How does a small protein grip a mostly helical surface where charged and polar side chains surround a few greasy ones? Any polar group it covers loses water and needs a new partner. That is the problem at this site on a dTTP/UTP pyrophosphatase from Carnobacteriaceae.

Target: MKQSIVLASQSPRRKEWLSLCVSDFSVISADIDEKSIEKQILKTNNEEPFLLTASRLVEMLAAEKARVIFKKQPMSIVIGADTVVVHENRILGKPLDESQAYEMLRSYAGKTHSVVTGVSIKNSEKEITFSVESKVTFWDWNKQMEQEVFDYIKTGNPMDKAGAYGIQEMPSLWVKEISGDYPNIVGLPISYVNRALYEFE

Starting minibinder, 80 residues: MSDKFENLKAKHRKTQYKDAELSLELIEKDGEEVVEVEVRIGDKKESNIIPVEYVDEDGNIGEDLINFLLRFLIEKIEEQ

Structure prediction before any mutation:
């Protein structure tokens, strides 16, 4: 890769995944008004299928993160990303507090939800933006799982994750099945990113 | 429907669990309405917020969520 690469995300999981296909890159946090963008998307697109709305949201957020950092680093390839969980006609971001984390995790029991990640890769000549969906099915709720969920929430680990969980942590105990791209569920669909990076030389 | 939030405080004032008092109040945070759930034991208190959609048409929240909140917030009070 001849151009320097910048990851416009502070997610440790995305940083770790990207290191599989990019040997040297910098991490710069993008400061964007995510709530304003989310509000506008949900307001103007309330008549389309909900999964499509979620895909457009994460693509727009990923693209905006990439564009903001590209303005600061115009000689670089900038990678933006954003992840949400889609469950029961709701787009689930990071929980507001532990009560919301509990309700999110409880709601997954015995059901299937989608994890959708938007990715945008930009340099001075092109911009590639896409999204990837994966599905996760949880085991049925029981007393043991209730205690495990309580303990997980006490760690504070749910609070910085879309949908209130990271699949590589304790929630692995609750996952019955996945469908689609596993790295996407973790936070970055790295094989799709790797393929898209081929278009940048 | 009538305002489901008018009597939230009245429905969840007292529990027998560890002498804790649970209360709910509709408040505004960052331009959005949310329900504040407070647990108090004597002079100590802790609170969390929940989205208004977690309150059903009768002004109740589910027992699993109430039990979680009581346990979680009581433990936070005890750690003070």
């Amino acid at each position: 890769m001849k151009q320097s690469i910048v990851l416009a995300s502070q997610s440790p999981r995305r940083k770790e995944w990207l290191s599989l296909c990019v040997s040297d890159f910098s991490v710069i946090s993008a400061d964007i008004d995510e709530k304003s963008i989310e509000k506008q998307i949900l307001k103007t697109n309330n008549e389309e299928p909900f999964l499509l709305t979620a895909s457009r949201l994460v693509e727009m957020l990923a693209a905006e993160k990439a564009r903001v950092i590209f303005k600061k680093q115009p000689m670089s390839i900038v990678i933006g990303a954003d992840t949400v969980v889609v469950h029961e006609n709701r787009i689930l971001g990071k929980p507001l507090d532990e009560s919301q984390a509990y309700e999110m995790l409880r709601s997954y029991a015995g059901k299937t939800h989608s994890v959708v990640t938007g990715v945008s890769i930009k340099n001075s000549e092109k911009e590639i933006t896409f999204s990837v969906e994966s599905k996760v099915t949880f085991w049925d709720w029981n007393k043991q799982m209730e205690q495990e969920v309580f303990d997980y929430i006490k760690t504070g680990n749910p609070m910085d994750k879309a949908g209130a969980y990271g699949i590589q942590e304790m929630p692995s105990l609750w996952v019955k099945e996945i469908s689609g791209d596993y790295p996407n569920i973790v936070g970055l669909p790295i094989s799709y990113v790797n393929r898209a990076l081929y278009e940048f030389e | 429907m009538s305002d489901k939030f008018e009597n939230l405080k009245a429905k969840h004032r007292k529990t027998q669990y560890k002498d804790a008092e649970l209360s709910l109040e509709l408040i505004e945070k960052d331009g959005e309405e949310v329900v504040e759930v407070e647990v108090r034991i004597g002079d100590k208190k802790e609170s969390n917020i929940i989205p208004v959609e977690y309150v059903d048409e009768d002004g109740n929240i589910g027992e699993d969520l109430i039990n979680f909140l009581l346990r979680f917030l009581i433990e936070k009070i005890e750690e003070q």

Every structure and binding effect here is computed, and none is measured at the bench.

The binder meets the site mainly through its third strand, the following loop and its second helix. All swaps are in the binder, and target residues are marked as such. Each variant is built on and compared with the working design, the best so far.

What does p.Tyr54Trp + p.Arg71Met do? Tyr54, in the loop, rests on target Gln100 and Glu103, while helical Arg71 hydrogen-bonds to target Gln147 and leans on target Phe150.

Predicted affinity falls, and the starting design stays. No reliable bound arrangement emerges. Methionine cannot copy arginine's hydrogen bonding and tryptophan needs more room than tyrosine, so either could be responsible.

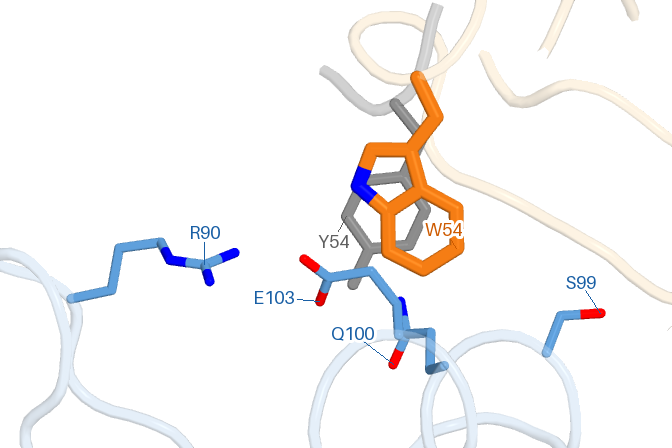
The p.Tyr54Trp swap, old side chain gray and new orange, with target Arg90, Ser99, Gln100 and Glu103 in blue. These views use one predicted model apiece and draw its polar contacts as dashes; some don't hold up in repeat predictions, and the text doesn't count them.

How does p.Ile41Val + p.Glu75Pro fare? Ile41, on the second strand, has no lasting target contact. Helical Glu75 touches target Phe150 and forms a salt bridge with target Lys154.

It is predicted to bind more tightly and becomes the working design. Neither new residue holds the target. Binder Asn48 gains packing against target Ser99, while binder Asp64 loses its salt bridge to target Arg106. Proline usually disturbs helices, and these contacts do not readily explain the gain.

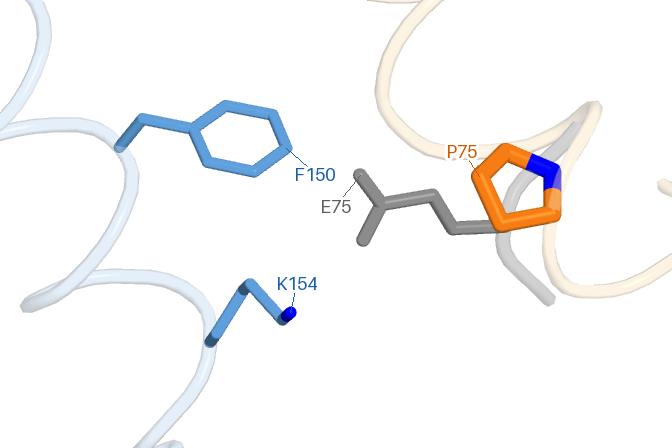
The p.Glu75Pro swap beside target Phe150 and Lys154.

What follows from p.Ile49Leu + p.Arg71Pro? Ile49, on the third strand, touches target Leu96 and makes a backbone hydrogen bond to target Asp97. Arg71 still meets target Gln147 and Phe150.

Computed binding goes down sharply, so neither swap is kept. The binder's placement is uncertain, but proline removes arginine's reach and may distort the helix.

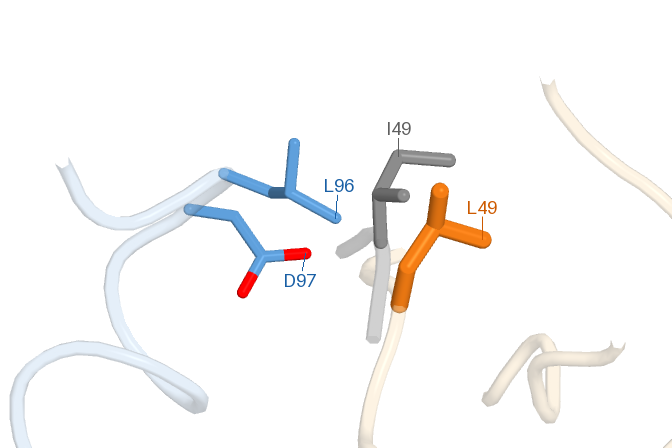
The p.Ile49Leu swap beside target Leu96 and Asp97.

What about p.Glu32Gln + p.Ile49Leu? Glu32, on the second strand, pairs its charge with target Lys35, and Ile49 meets target Leu96 and Asp97.

This pair comes out ahead in the prediction and is carried forward. Gln32 hydrogen-bonds to target Lys35. Leu49 keeps the backbone bond and settles against target Asp97, while binder Val34 picks up target Leu96. Leucine is evidently acceptable here, which points to Pro71 as the earlier problem.

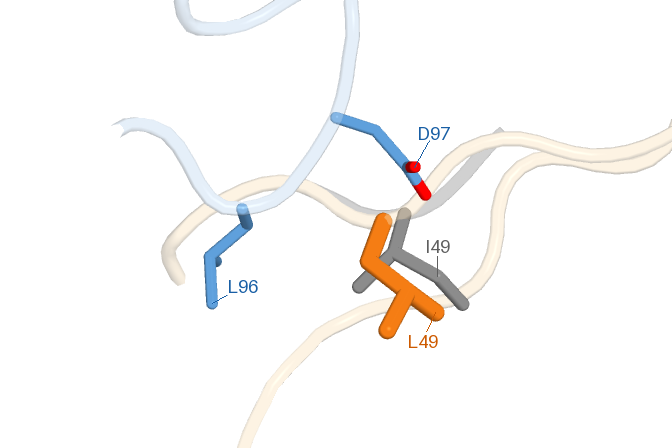
Target Leu96 and Asp97 around p.Ile49Leu.

Which way does p.Asn48Leu + p.Pro75Glu go? Asn48, on the third strand, nestles against target Asp97 and Ser99 and hydrogen-bonds to target Glu98 and Ser99, including their backbone. Pro75 makes no persistent contact.

Predicted affinity falls steeply, and the pair is dropped. No dependable complex is modelled. Leucine resembles asparagine in size, but its side chain cannot hydrogen-bond, which probably leaves target groups unsatisfied.

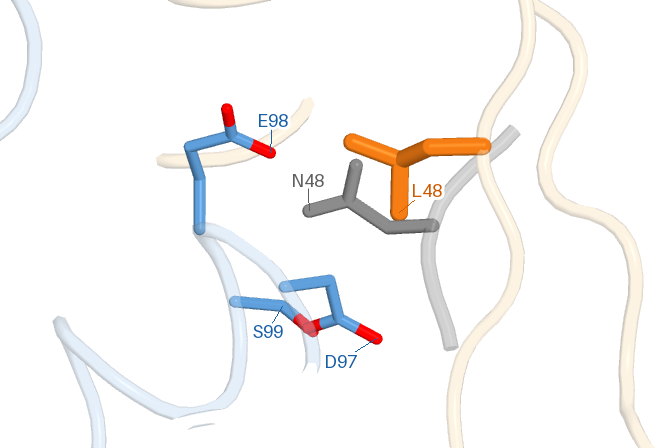
The p.Asn48Leu swap beside target Asp97, Glu98 and Ser99.

What comes of p.Ile50Val + p.Glu53Gln? Ile50, on the third strand, grazes target Leu96 and Ser99, and loop residue Glu53 has no regular target partner.

The pair is predicted to be helpful and joins the working design. The swapped positions contact the target no more than before. However, binder Leu49 gains a backbone hydrogen bond to target Ser99, and binder Tyr54 now hydrogen-bonds to target Glu103, which loses its packing with binder Leu65. A smaller side chain, or less negative charge near an acidic surface, may let the strand and loop settle better.

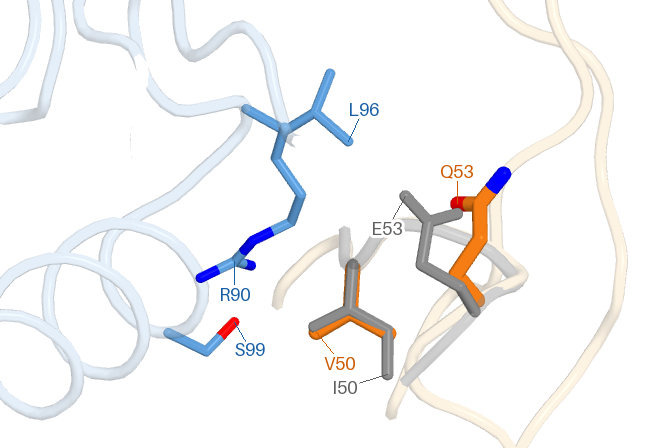
The swaps p.Ile50Val + p.Glu53Gln with target Arg90, Leu96 and Ser99.

How does p.Asn48Leu + p.Pro51Ser compare? Asn48 bonds to target Glu98 and Ser99, while loop residue Pro51 lies against target Leu96 and Gln100.

It comes out far behind in the prediction and is set aside. With no trustworthy placement, losing the amide and losing the rigid proline ring are both plausible causes.

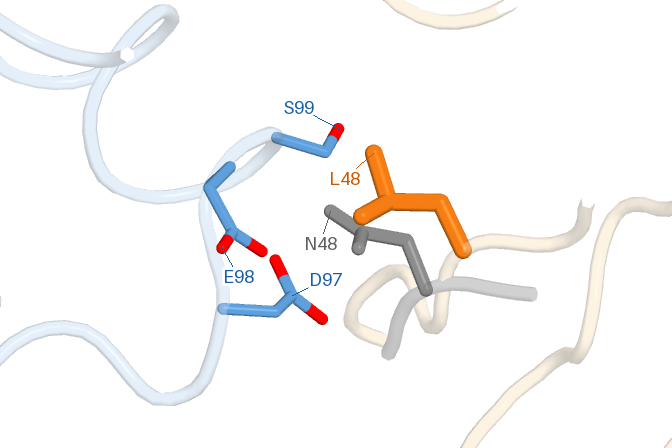
Target Asp97, Glu98 and Ser99 around p.Asn48Leu.

And p.Pro51Ser + p.Asn67Glu? Pro51 covers target Leu96 and Gln100, whereas helical Asn67 has no stable contact.

Computed binding goes down a long way, leaving the working design unchanged. Ser51 makes a backbone hydrogen bond to target Glu103, and binder Gln53 reaches target Arg90, but Asn48 loses hydrogen bonds to target Glu98 and Ser99. Glu67 sits near target Glu146. A shifted loop, repulsion between the acids, or both may be at fault.

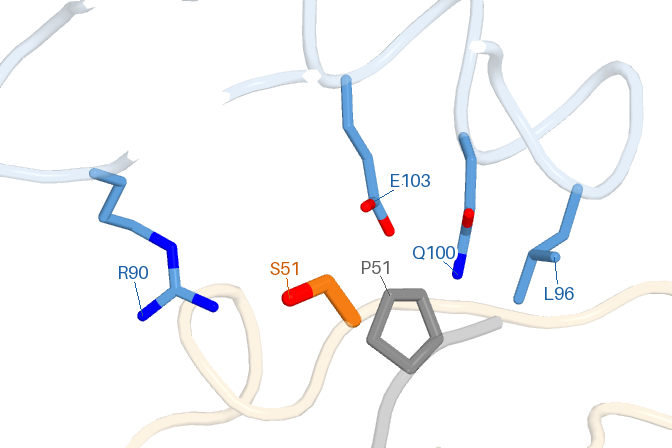
The p.Pro51Ser swap with target Arg90, Leu96, Gln100 and Glu103.

What is the effect of p.Asn48Lys + p.Lys76Asn? Asn48 hydrogen-bonds to target Glu98 and Ser99, and helical Lys76 only brushes target Glu98.

The pair is predicted to be very harmful and is discarded. The binding geometry is unresolved. Although lysine complements nearby acids in charge, it is long and cannot accept hydrogen bonds, so it probably replaces the amide poorly.

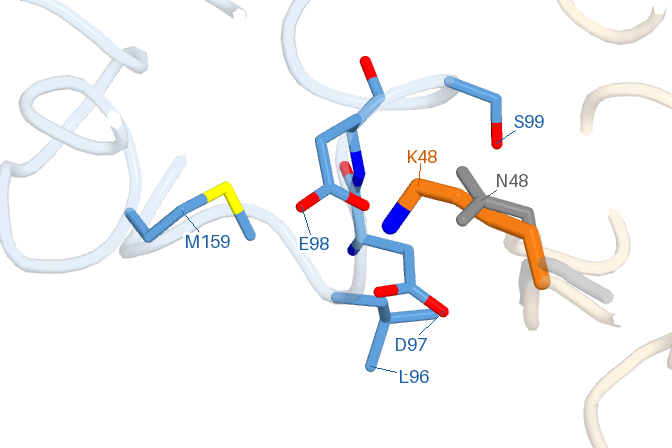
The p.Asn48Lys swap, overlaid on the earlier design's pose, with target Leu96, Asp97, Glu98, Ser99 and Met159.

How does p.Asn48Leu + p.Pro75Glu behave with Val50 and Gln53 in place? Asn48 retains its bonds to target Glu98 and Ser99, and Pro75 remains unengaged.

It is again predicted to bind far more weakly and is not kept. Glu75 regains target Phe150 and Lys154, but Leu48 merely rests on target Glu98, and Leu49 loses its backbone bonds to target Asp97 and Ser99. This suggests that Asn48 helps position its neighbour.

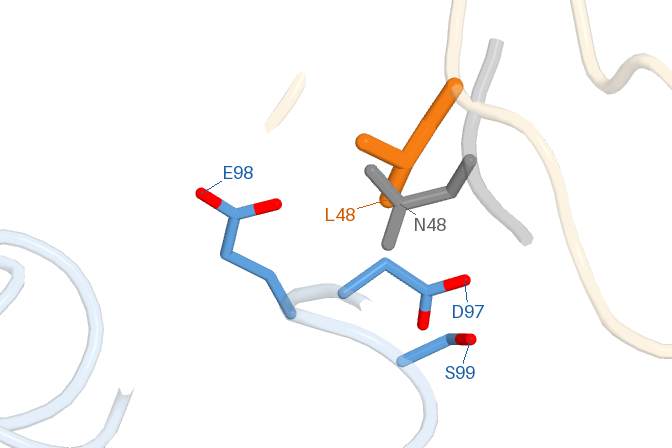
The p.Asn48Leu swap near target Asp97, Glu98 and Ser99.

Where does p.Leu69Thr + p.Pro75Glu land? Within the second helix, Leu69 presses on target Ser99, while Pro75 lacks a lasting contact.

Predicted affinity falls greatly, so the working design stands. Thr69 hydrogen-bonds to target Ser99, and binder Glu75 and Glu79 form salt bridges with target Lys154. Asn48, however, loses bonds to target Glu98 and Ser99, and the added polar contacts apparently do not compensate.

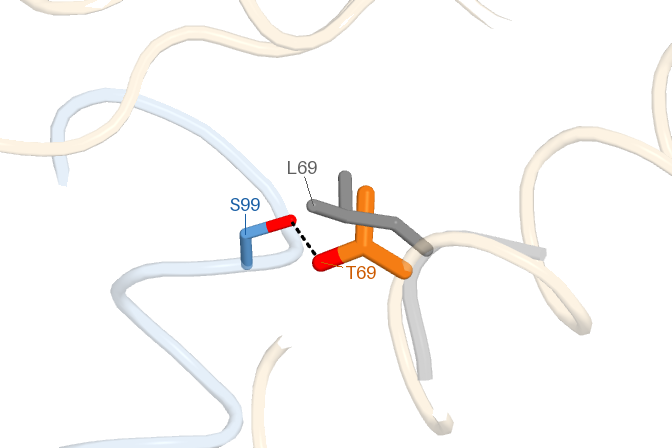
The p.Leu69Thr swap beside target Ser99.

What happens with p.Leu65Val + p.Pro75Glu? Helical Leu65 also lies against target Ser99, and Pro75 has no steady partner.

The variant finishes far behind in the prediction and is dropped. Val65 hardly reaches target Ser99, and Asn48 loses its bonds to the target backbone. Glu75 pairs with target Lys154 but also approaches the like charge of target Asp151. Looser packing and repulsion could each contribute.

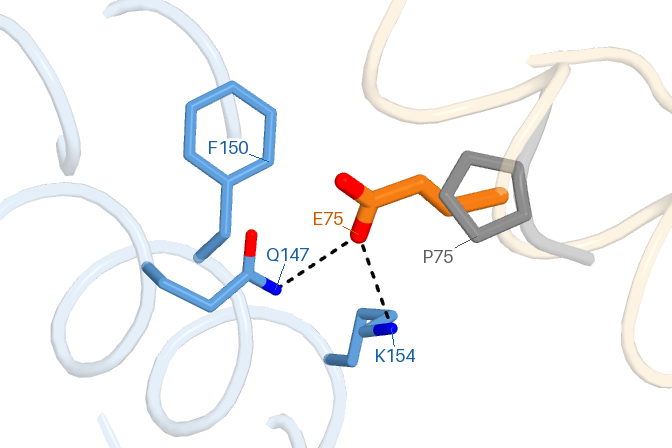
The p.Pro75Glu swap, with the old binder overlaid on the new pose, near target Gln147, Phe150 and Lys154.

What should p.Asn48Leu + p.Leu73Ala do? Asn48 engages target Asp97, Glu98 and Ser99, while helical Leu73 makes no consistent target contact.

Computed binding drops heavily, and both swaps are left behind. No convincing complex appears. The result matches the other Leu48 variants, though alanine might also loosen the binder's own packing.

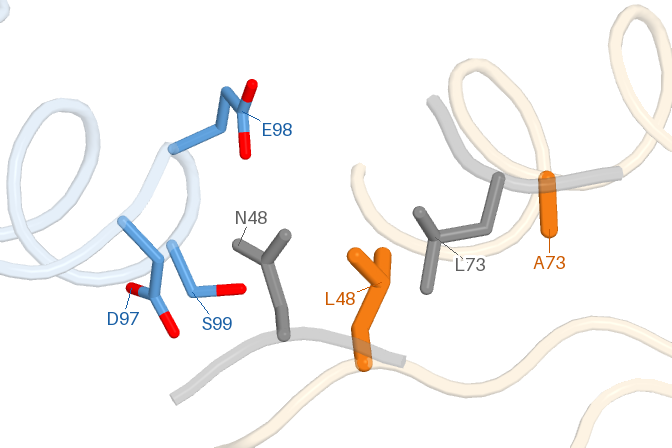
The swaps p.Asn48Leu + p.Leu73Ala with target Asp97, Glu98 and Ser99.

How about p.Asn48Ser + p.Asp64Gln? Asn48 bonds to target Glu98 and Ser99, and helical Asp64 now just skims target Tyr102 and Arg106.

This is predicted to be strongly harmful and is not adopted. The placement is unreliable. Serine is polar, but may be too short to span the amide's partners, and a cost from Gln64 cannot be excluded.

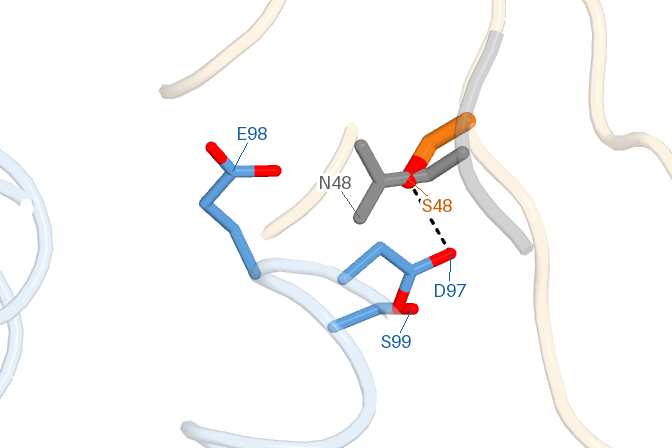
The p.Asn48Ser swap beside target Asp97, Glu98 and Ser99.

What results from p.Leu49Glu + p.Lys76Leu? Leu49 rests on target Asp97 and makes backbone bonds to it and to target Ser99. Lys76 lightly touches target Glu98.

Predicted affinity falls sharply, and the working design is retained. No clear binding mode emerges. Both swaps make the binder more negative near target acids, so repulsion is a reasonable guess.

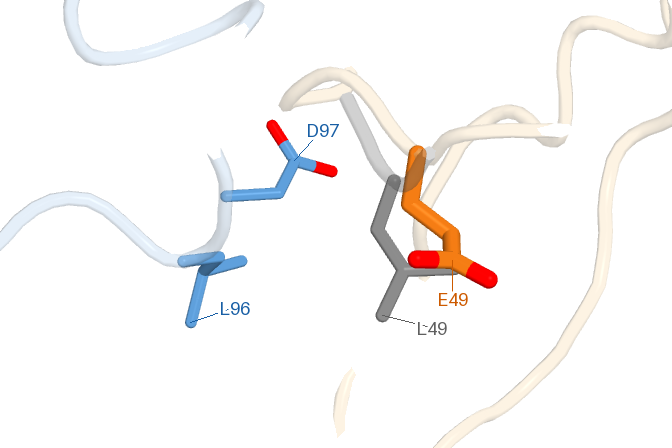
The p.Leu49Glu swap beside target Leu96 and Asp97.

How does p.Asp64Met + p.Arg71Val turn out? Asp64 sits at the fringe of target Tyr102 and Arg106, while Arg71 holds target Gln147 and Phe150.

It is predicted to bind much more weakly and is rejected. The modelled complex is too uncertain to read, but valine lacks arginine's length and polar tip and is less suited to a helix.

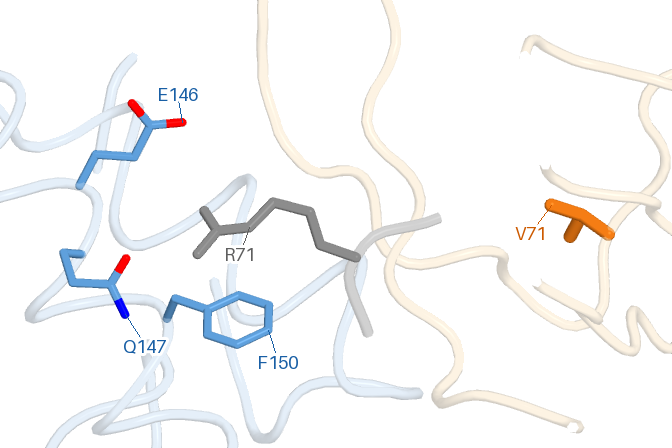
The p.Arg71Val swap, overlaid on the earlier design's pose, with target Glu146, Gln147 and Phe150.

What does p.Leu24Met + p.Gln32Glu bring? Leu24, on the first strand, has no regular target contact, and Gln32 now only grazes target Lys35.

The pair is predicted to be harmless, with computed binding about level, and the working design stays. Met24 remains uninvolved, and Glu32 restores the salt bridge with target Lys35. Such a peripheral ion pair may gain little over contact with water.

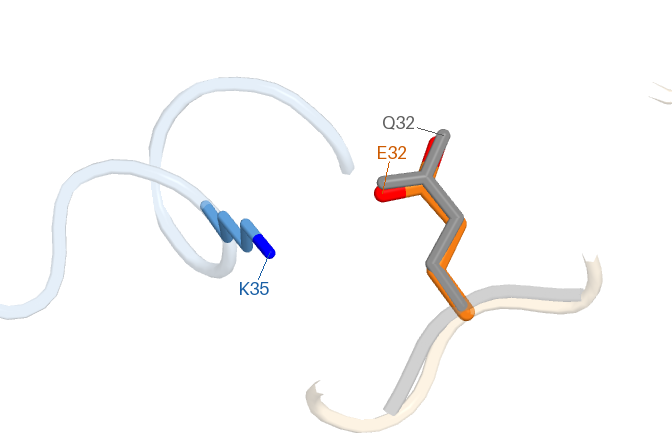
The p.Gln32Glu swap beside target Lys35.

The best design overall carries p.Glu32Gln + p.Ile41Val + p.Ile49Leu + p.Ile50Val + p.Glu53Gln + p.Glu75Pro. It has a confidently modelled interface and is predicted to bind far more tightly than the start.

Its sequence: MSDKFENLKAKHRKTQYKDAELSLELIEKDGQEVVEVEVRVGDKKESNLVPVQYVDEDGNIGEDLINFLLRFLIPKIEEQ

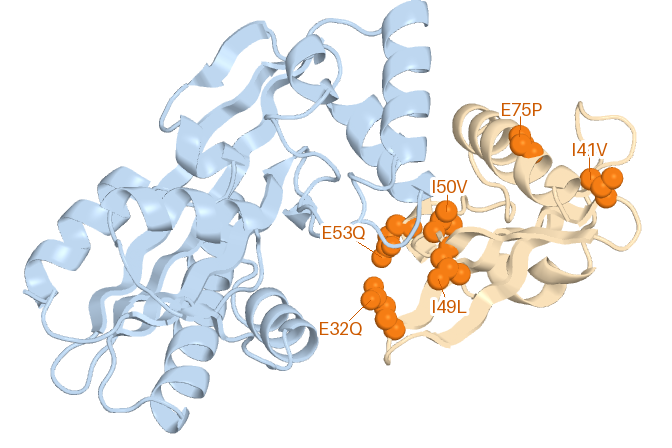
The whole final complex, target pale blue and binder pale orange, with side chains that differ from the start as orange spheres.

The predictions favor a third strand hydrogen-bonded to target Asp97, Glu98 and Ser99, using the compact amide of Asn48 and the backbone of a nonpolar residue at 49. Nearby, Val34 and Pro51 cover target Leu96, and Tyr54 offers a ring and a hydrogen bond to target Glu103. On the helix, they favor leucines at 65 and 69 against target Ser99, and the long, polar Arg71 at target Gln147 and Phe150. Aromatic Phe68 and Phe72 also lie against target Phe150, though neither is varied.

They disfavor variants that replace Asn48, Pro51 or Arg71, shorten Leu65 or Leu69, or put glutamate near target acids at 49 or 67. Restoring a salt bridge from position 75 rescues none of the variants that include it. Because every swap comes paired, these individual preferences remain inferences, but the predictions consistently favor preserving the strand's hydrogen bonds over adding ion pairs at the edge.